# Side-chain swaps in a minibinder against a glutaredoxin family protein

The target, a glutaredoxin family protein from Candidatus Marinimicrobia, has the sequence: MIKHYPLLRFYTKENCQLCNVALEIVKRVAKKLKFTLETVDITQSDDLMMKYGIEIPVIEIDGNLEFKNEVNEKDLLRSIKKYSTEYVT

The starting design, an 88-residue minibinder, has the sequence: GKIYEVKRLSRADIKKSSSFDKAKVEFIGDNKAKLYLDNRVYDLDLRKSKKSENTALYRPKNSSKGPVLQASFNDKTGTADLHIFDLR

Structure prediction before any mutation:
């Protein structure tokens, strides 16, 4: 049995109220579902600032943009499950 | 150059100043801007632009701190959407 657990990339910065709220939701979901969490500080890249600066927090799952600005637990659970697969060999 | 009113501060910032809605930006030549914020003037340099989206990012020269300005220009109307980030 092969399981795929998705990569959740969380784009954030210091002193971001909305980011803190979203991260707490991500932590709650992490107690229910398995995924890899990668946090990315956008302030380290002018490219990332231009791409996501006004949209943070931004959540990509397996490289696909899923959430901007805010997220609720129900929608996050659904989105992670969409990318979660079990392969039967 | 042209002076623009700032339409919004990034709502992600926790230390929102009440004066951010009253901030003004003057674009100077191709690669500089002055930001008038909280009774201060910040000299900003263009750091990155993306012509396909008419967007540009400005930062204070030689500083990892202070206000960062992102502008999205609309060439048809001659207007800009302006966002300020406080990276302190």
């Amino acid at each position: 049995m092969i399981k795929h657990y998705p990569l959740l990339r969380f784009y954030t910065k210091e002193n971001c109220q909305l980011c803190n709220v979203a991260l707490e939701i991500v932590k709650r979901v992490a107690k229910k579902l398995k995924f890899t969490l990668e946090t990315v500080d956008i302030t380290q890249s002018d490219d990332l600032m231009m791409k996501y600066g006004i949209e943070i927090p931004v959540i990509e799952i397996d490289g696909n943009l899923e959430f901007k600005n805010e997220v609720n637990e129900k929608d996050l659970l659904r989105s992670i499950k969409k990318y979660s697969t079990e392969y039967v060999t | 150059g042209k002076i623009y009113e700032v339409k919004r501060l990034s709502r992600a910032d926790i230390k929102k100043s009440s004066s951010f809605d009253k901030a003004k930006v003057e674009f100077i030549g191709d690669n500089k801007a002055k930001l008038y914020l909280d009774n201060r003037v910040y000299d900003l340099d263009l750091r990155k632009s993306k012509k396909s989206e008419n967007t540009a990012l400005y930062r204070p020269k030689n500083s990892s701190k202070g206000p960062v300005l992102q502008a999205s220009f609309n060439d048809k109307t001659g207007t800009a959407d302006l966002h300020i980030f406080d990276l302190r």

The site combines charged and nonpolar surfaces. One helical region of the target places the acidic Asp46 and Asp47 near Thr43, Met49 and Met50, and the following loop contributes Gly53, Ile54 and Ile56. A separate stretch, from Lys13 to Leu18, offers a positive charge and several polar groups. The binder faces the site with β-strands and loops. Nothing here is measured in an experiment: all structures and outcomes are computed predictions.

Each design is made from, and compared with, the best one so far, called the working design. All swaps are in the binder.

## The acidic helix and the binder's periphery

Arg47Asn, in the binder's seventh strand, gives a poorer predicted binder than the starting design. Arg47 lies against target Asp46 and forms a salt bridge with it. Asparagine is shorter and neutral, and the model cannot place the variant on the target reliably. Loss of the charge pair is a plausible cause, and the swap is dropped.

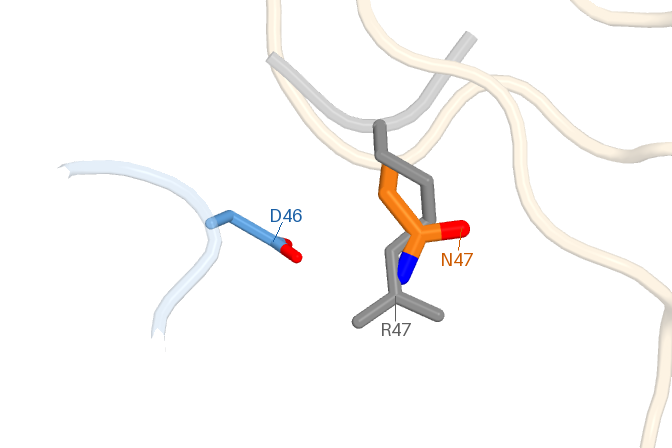
Arg47Asn beside target Asp46, with the old side chain in gray, the new one in orange and the target in blue. Here and below, any dashes link polar atoms that lie close in one sampled model; the text counts only contacts that most of the models share.

Ile14His in a loop and Lys48Tyr in the seventh strand are together predicted to diminish binding greatly. Ile14 has no persistent partner in the working design, whereas Lys48 rests against target Asp46, Asp47 and Met50 and pairs its charge with Asp47. The variant's binding mode is uncertain. Removing a cation from this acidic surface may be responsible, but neither swap is tested alone, and both are discarded.

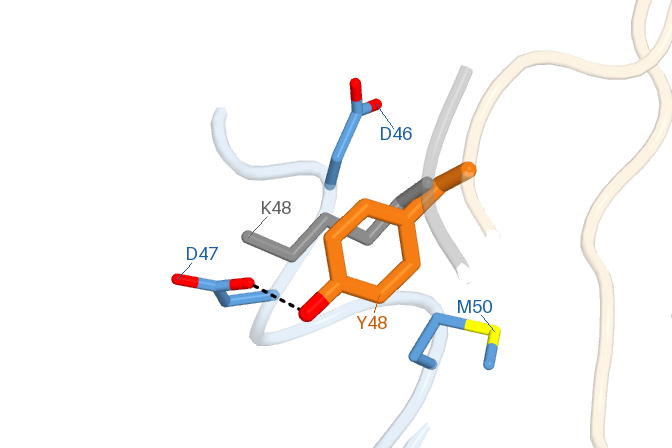
Lys48Tyr with target Asp46, Asp47 and Met50.

For Arg47Glu combined with Lys48Arg, the predicted effect is strongly negative. The original side chains form salt bridges with target Asp46 and Asp47, respectively, and the variant yields no dependable complex. Arginine preserves the charge at position 48, while glutamate reverses it at position 47. Repulsion from the target's aspartates is therefore a reasonable guess, although the two effects cannot be separated. The starting design stays in place.

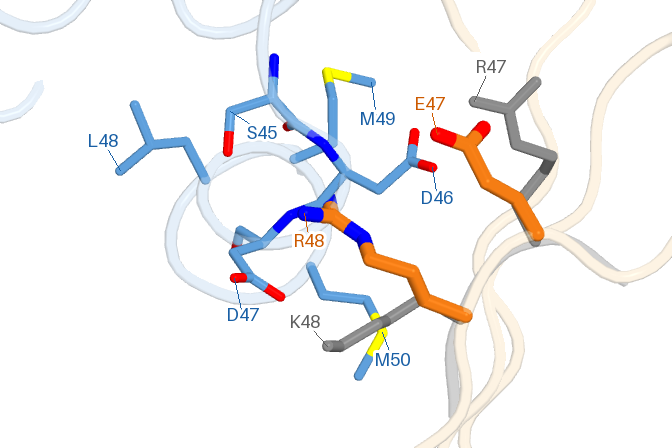
Arg47Glu and Lys48Arg laid onto the earlier design's pose, with target residues Ser45 through Met50.

The loop swap Asn62Gly is predicted to be advantageous. Neither asparagine nor glycine engages the target consistently, so contacts do not explain the gain. Glycine can adopt backbone angles that are difficult for other residues and might let the loop settle more comfortably. This becomes the working design.

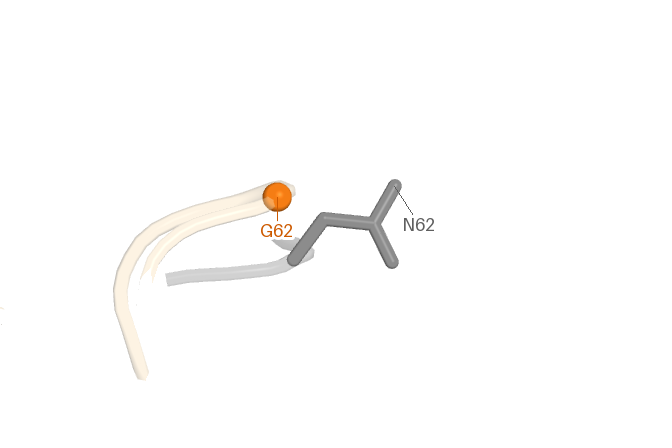
Asn62Gly, with no target residue near enough to draw.

## Strands around the methionine pair

With Lys50Tyr, in the seventh strand, the design is much less likely to bind, by the model. Binder Lys50 lies against target Met50, close to the acidic residues, while the tyrosine variant cannot be positioned with confidence. Lysine has a flexible hydrocarbon stem and a charged tip, which may suit this mixed surface better than a rigid, neutral ring. Lys50 is retained.

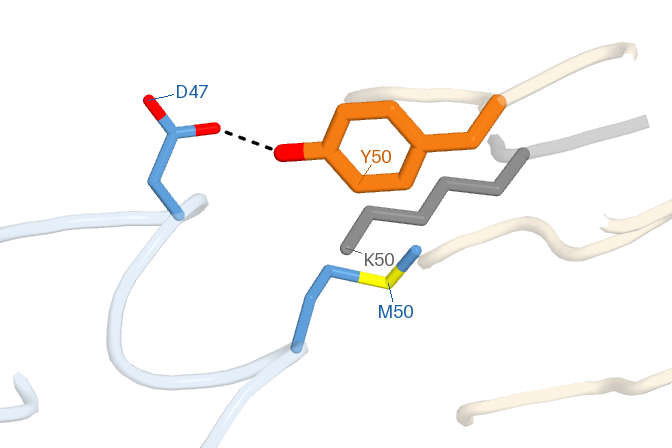
Lys50Tyr with target Asp47 and Met50.

Gln70Ile, in the ninth strand, is predicted to boost binding. Gln70 hydrogen-bonds to the backbone of target Met50 in the starting design and rests against that residue in the working design. Isoleucine instead meets target Met49 and Ile54. A branched hydrocarbon probably matches these nonpolar side chains better than an amide does, and isoleucine is also well suited to β-strands. The swap is carried forward.

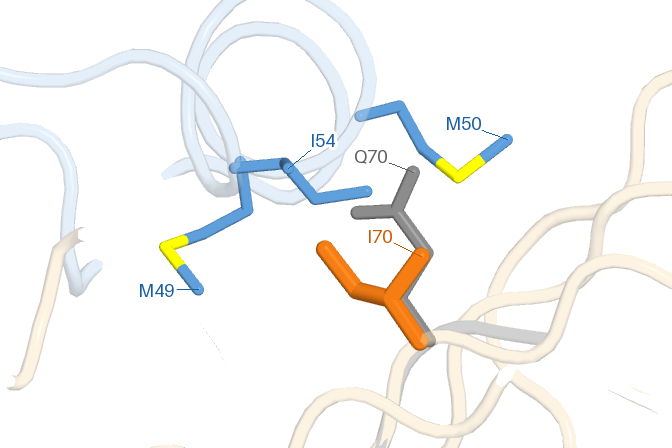
Gln70Ile with target Met49, Met50 and Ile54.

Adding Lys32Leu in the fifth strand and Val68Ile in the ninth produces a better predicted binder. Position 32 has no lasting contact with the target before or after. Val68 grazes target Met49, and the larger isoleucine also brushes Thr43. Elsewhere, binder Asp86 gains a salt bridge with target Lys13, while binder Leu87 loses its contact with Thr43. These adjustments may contribute, but neither swap can be credited alone. Both enter the working design.

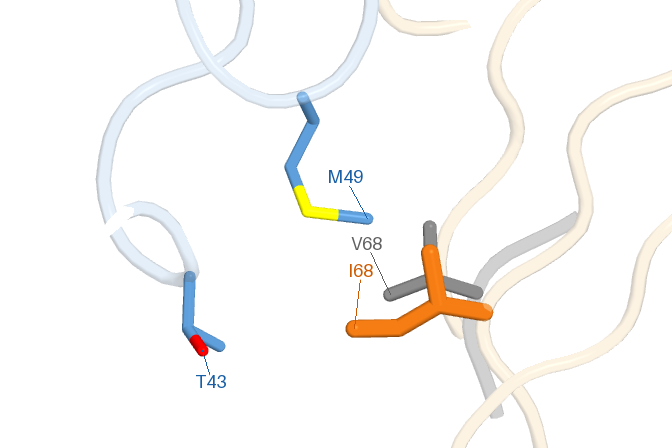
Val68Ile with target Thr43 and Met49.

Ser49Ala, in the seventh strand, is predicted to be severely damaging. Binder Ser49 only skims target Met50, and alanine loses even that contact. The neighboring binder residues also change partners: Arg47 loses its packing and salt bridge with target Asp46, Lys48 leaves Asp46, and Lys50 gains contact with Asp46 and a salt bridge with Asp47. The serine hydroxyl may help set how this strand meets the helix, though the mixed gains and losses do not clearly explain so large a penalty. Serine stays.

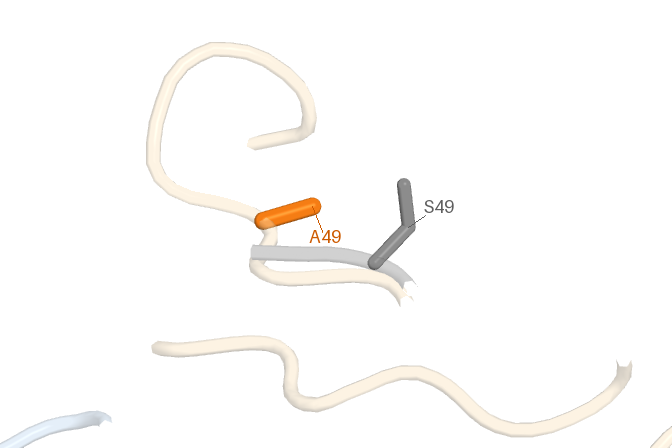
Ser49Ala, with the old binder laid onto the new pose and no target residue close enough to draw.

## The nonpolar patch and its charged borders

The predicted effect of Asp86Asn, in the binder's C-terminal loop, is negative. Asp86 forms a salt bridge with target Lys13, which becomes a hydrogen bond when the similarly sized but neutral asparagine takes its place. The altered interaction may contribute, although this comparison does not establish that the position needs a negative charge. The swap is not kept.

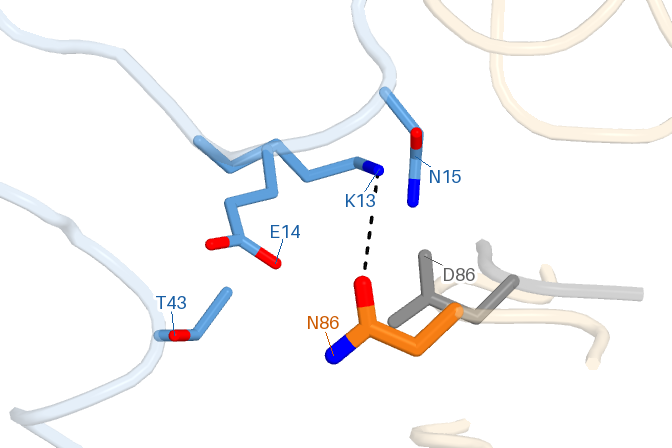
Asp86Asn with target Lys13, Glu14, Asn15 and Thr43.

A design carrying Thr55Val in the eighth strand and His83Leu in the tenth is a far poorer predicted binder. Thr55 makes marginal contact with target Met50, and His83 sits against target Ile54. Both swaps replace polar groups with hydrocarbon, yet no reliable bound arrangement emerges. Added hydrophobicity thus appears insufficient even beside nonpolar target residues. Which swap does the harm is unresolved, and both are set aside.

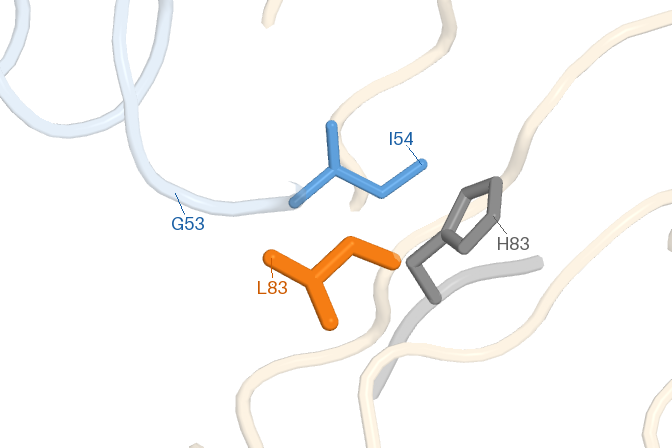
His83Leu with target Gly53 and Ile54.

Phe85Leu, also in the tenth strand, is predicted to diminish binding. The phenyl ring spans target Lys13, Met49, Gly53 and Ile54. Leucine keeps Lys13 and Met49 but gives up Gly53 and Ile54, although binder Ile70 now reaches Gly53. The smaller side chain probably cannot cover the patch as a broad, flat ring does, and the working design keeps Phe85.

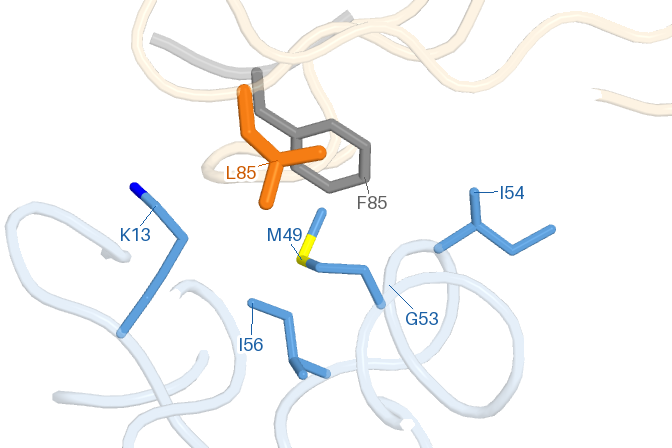
Phe85Leu with target Lys13, Met49, Gly53, Ile54 and Ile56.

By the model, Arg59Lys in the eighth strand makes the design less likely to bind. Arg59 forms both a salt bridge with target Asp46 and a hydrogen bond to the backbone of target Thr43. Lysine preserves only the salt bridge. This suggests that arginine's branched guanidinium group, which can donate hydrogen bonds in several directions, supplies something beyond its charge. Arginine is retained.

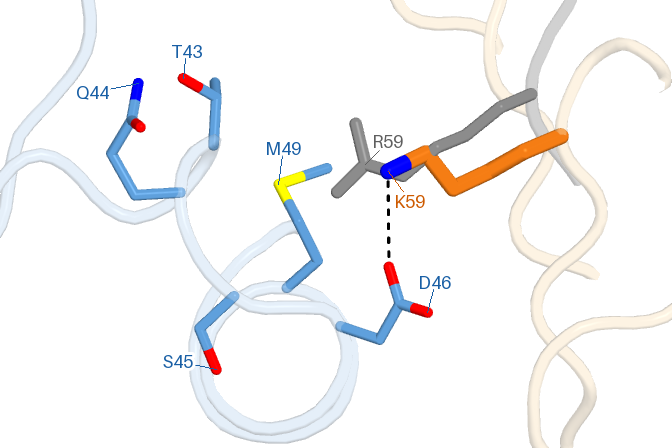
Arg59Lys with target Thr43, Gln44, Ser45, Asp46 and Met49.

Phe85Ile has a strongly negative predicted effect. Isoleucine touches target Met49 and Gly53 but loses the ring's contacts with Lys13 and Ile54. Losses extend to other binder residues: Arg47 no longer rests against target Asp46, nor Lys48 against Asp47, and Arg59 loses its hydrogen bond to the Thr43 backbone. A side chain that branches next to the backbone may shift how the binder sits, which could explain why it fares worse than leucine. Phe85 again remains.

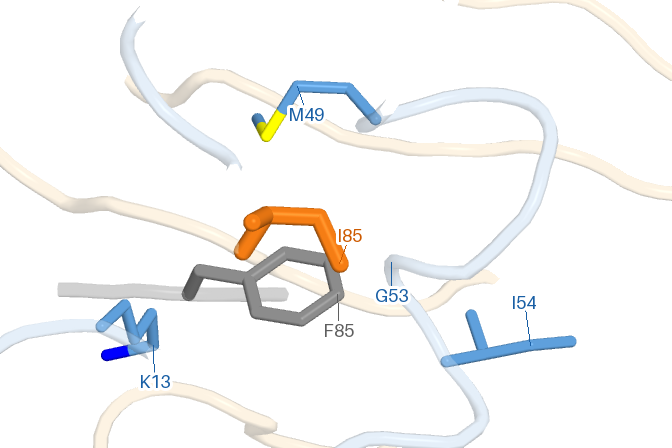
Phe85Ile with target Lys13, Met49, Gly53 and Ile54.

The charge reversal Asp86Lys is predicted to be tolerated, with essentially no change. The salt bridge to target Lys13 gives way to a hydrogen bond from the backbone of binder Lys86, and binder Leu87 regains contact with target Thr43. These contacts may compensate. Because lysine is tolerated where asparagine is not, loss of negative charge alone cannot explain the Asp86Asn result. With no gain, the working design keeps aspartate.

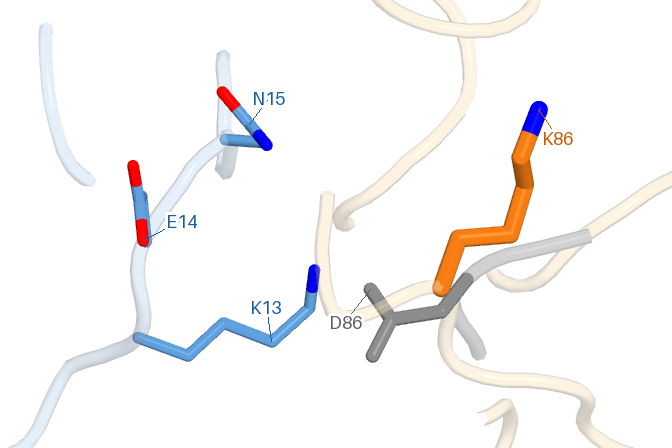
Asp86Lys with target Lys13, Glu14 and Asn15.

Ala56Ser, in the eighth strand, leaves predicted binding about the same. Both small side chains make only glancing contact with target Met50, and the added hydroxyl finds no new partner on the target. The swap is not carried forward.

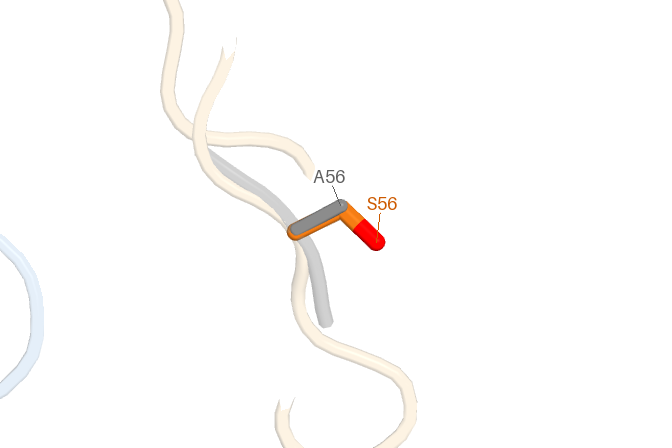
Ala56Ser, with no target residue within drawing range.

Lys50Leu is predicted to be highly damaging. Binder Lys50 has only slight contact with target Met50 in the working design, yet the leucine variant has no trustworthy placement. That contact is too small to explain the result. Since tyrosine and leucine both fare badly here, the lost positive charge near target Asp46 and Asp47 is a plausible shared cause. Lysine stays.

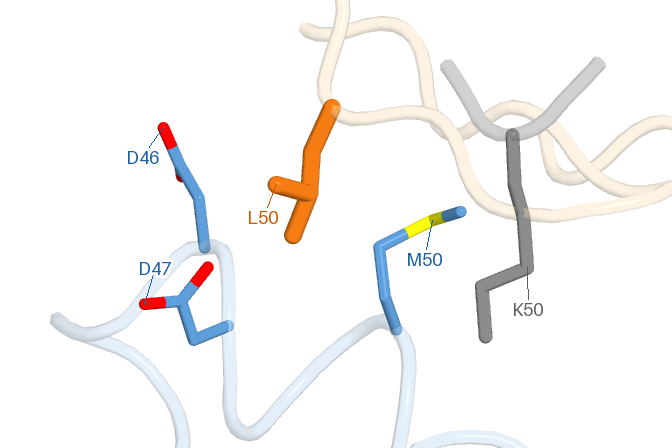
Lys50Leu laid onto the earlier design's pose, with target Asp46, Asp47 and Met50.

## The binder's N-terminal region

Together, Arg11Asn in the second strand and Val25Ile in the fourth are predicted to boost binding. Neither position holds a regular contact with the target in either form. The loop after position 11 does gain contacts: binder Asp13 forms a backbone-to-backbone hydrogen bond with target Gln17, and binder Ile14 settles against the same residue. Meanwhile, binder Ile70 loses contact with target Ile54. The benefit seems indirect, perhaps through repositioning of the loop, and cannot be assigned to either swap. Both join the working design.

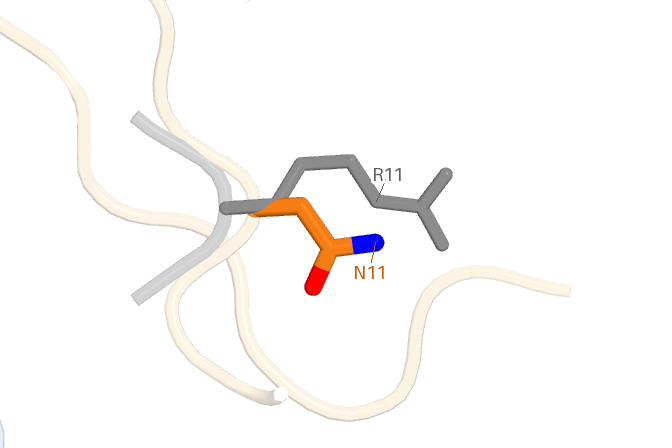
Arg11Asn, with no target residue near enough to show.

Asp13Leu, within that loop, gives a much poorer predicted binder. Binder Asp13 forms a salt bridge with target Lys13, lies against Asn15 and shares the backbone hydrogen bond with Gln17. Leucine touches target Asn15 and Cys16 but makes neither polar interaction. Binder Lys15 also loses its hydrogen bonds to target Asn69 and the Ile56 backbone, and binder Ile70 trades target Met49 for Ile54. Aspartate probably anchors the loop in a way that a nonpolar residue of similar size cannot, and it is retained.

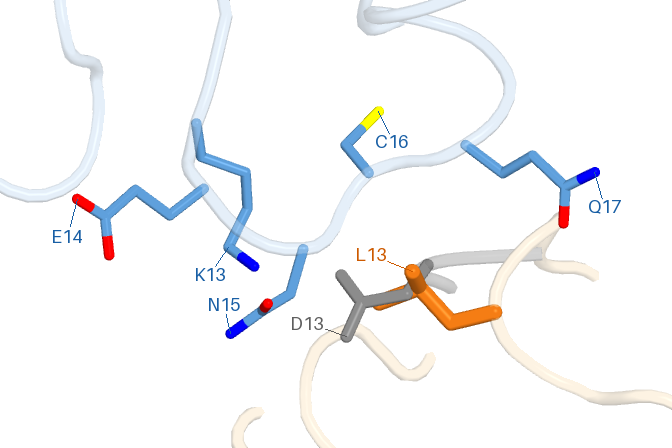
Asp13Leu with target residues Lys13 through Gln17.

## The interface as a whole

The best design overall carries Arg11Asn, Val25Ile, Lys32Leu, Asn62Gly, Val68Ile and Gln70Ile. It is a far better predicted binder than the starting design, and its interface is modelled with confidence.

Its sequence is: GKIYEVKRLSNADIKKSSSFDKAKIEFIGDNLAKLYLDNRVYDLDLRKSKKSENTALYRPKGSSKGPILIASFNDKTGTADLHIFDLR

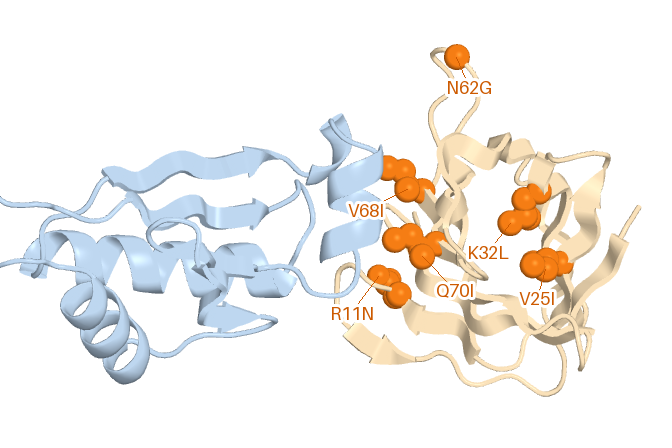
The whole final complex, with the target in pale blue, the binder in pale orange and the side chains that differ from the start as orange spheres.

Over the target's nonpolar patch, the predictions favor side chains of particular shapes. Binder position 85 is best served by phenylalanine among the residues tried, its ring spanning target Lys13, Met49, Gly53 and Ile54. Position 70 favors isoleucine over glutamine beside target Met49. Binder Thr55 meets target Met50, binder Leu57 covers both methionines and Asp46, and binder His83 meets target Ile54, though none of these three is varied alone.

Along the acidic helix, the predictions favor positive charges and hydrogen-bond donors. Binder Arg59 links target Asp46 and the Thr43 backbone, Lys50 pairs with target Asp47, and Ser49 now hydrogen-bonds to target Asp46, a possible reason why alanine substitutes poorly. Designs altering binder Arg47 or Lys48 fare worse early on, although neither residue is among the final contacts. At the other border, binder Asp13 and Asp86 pair with target Lys13, while binder Ile14 and Lys15 extend the interface to target Gln17, Leu18, Ile56 and Asn69. Position 13 strongly favors aspartate over leucine, whereas position 86 accepts aspartate or lysine more readily than asparagine.

The predictions therefore favor keeping charged and polar borders around a closely fitted nonpolar center, with room for gains at positions away from the interface. They argue against removing positive charge near the target's aspartates, placing hydrophobic residues at binder positions 13 or 50, deleting the Ser49 hydroxyl, exchanging Arg59 for lysine, or replacing the Phe85 ring with a smaller aliphatic side chain.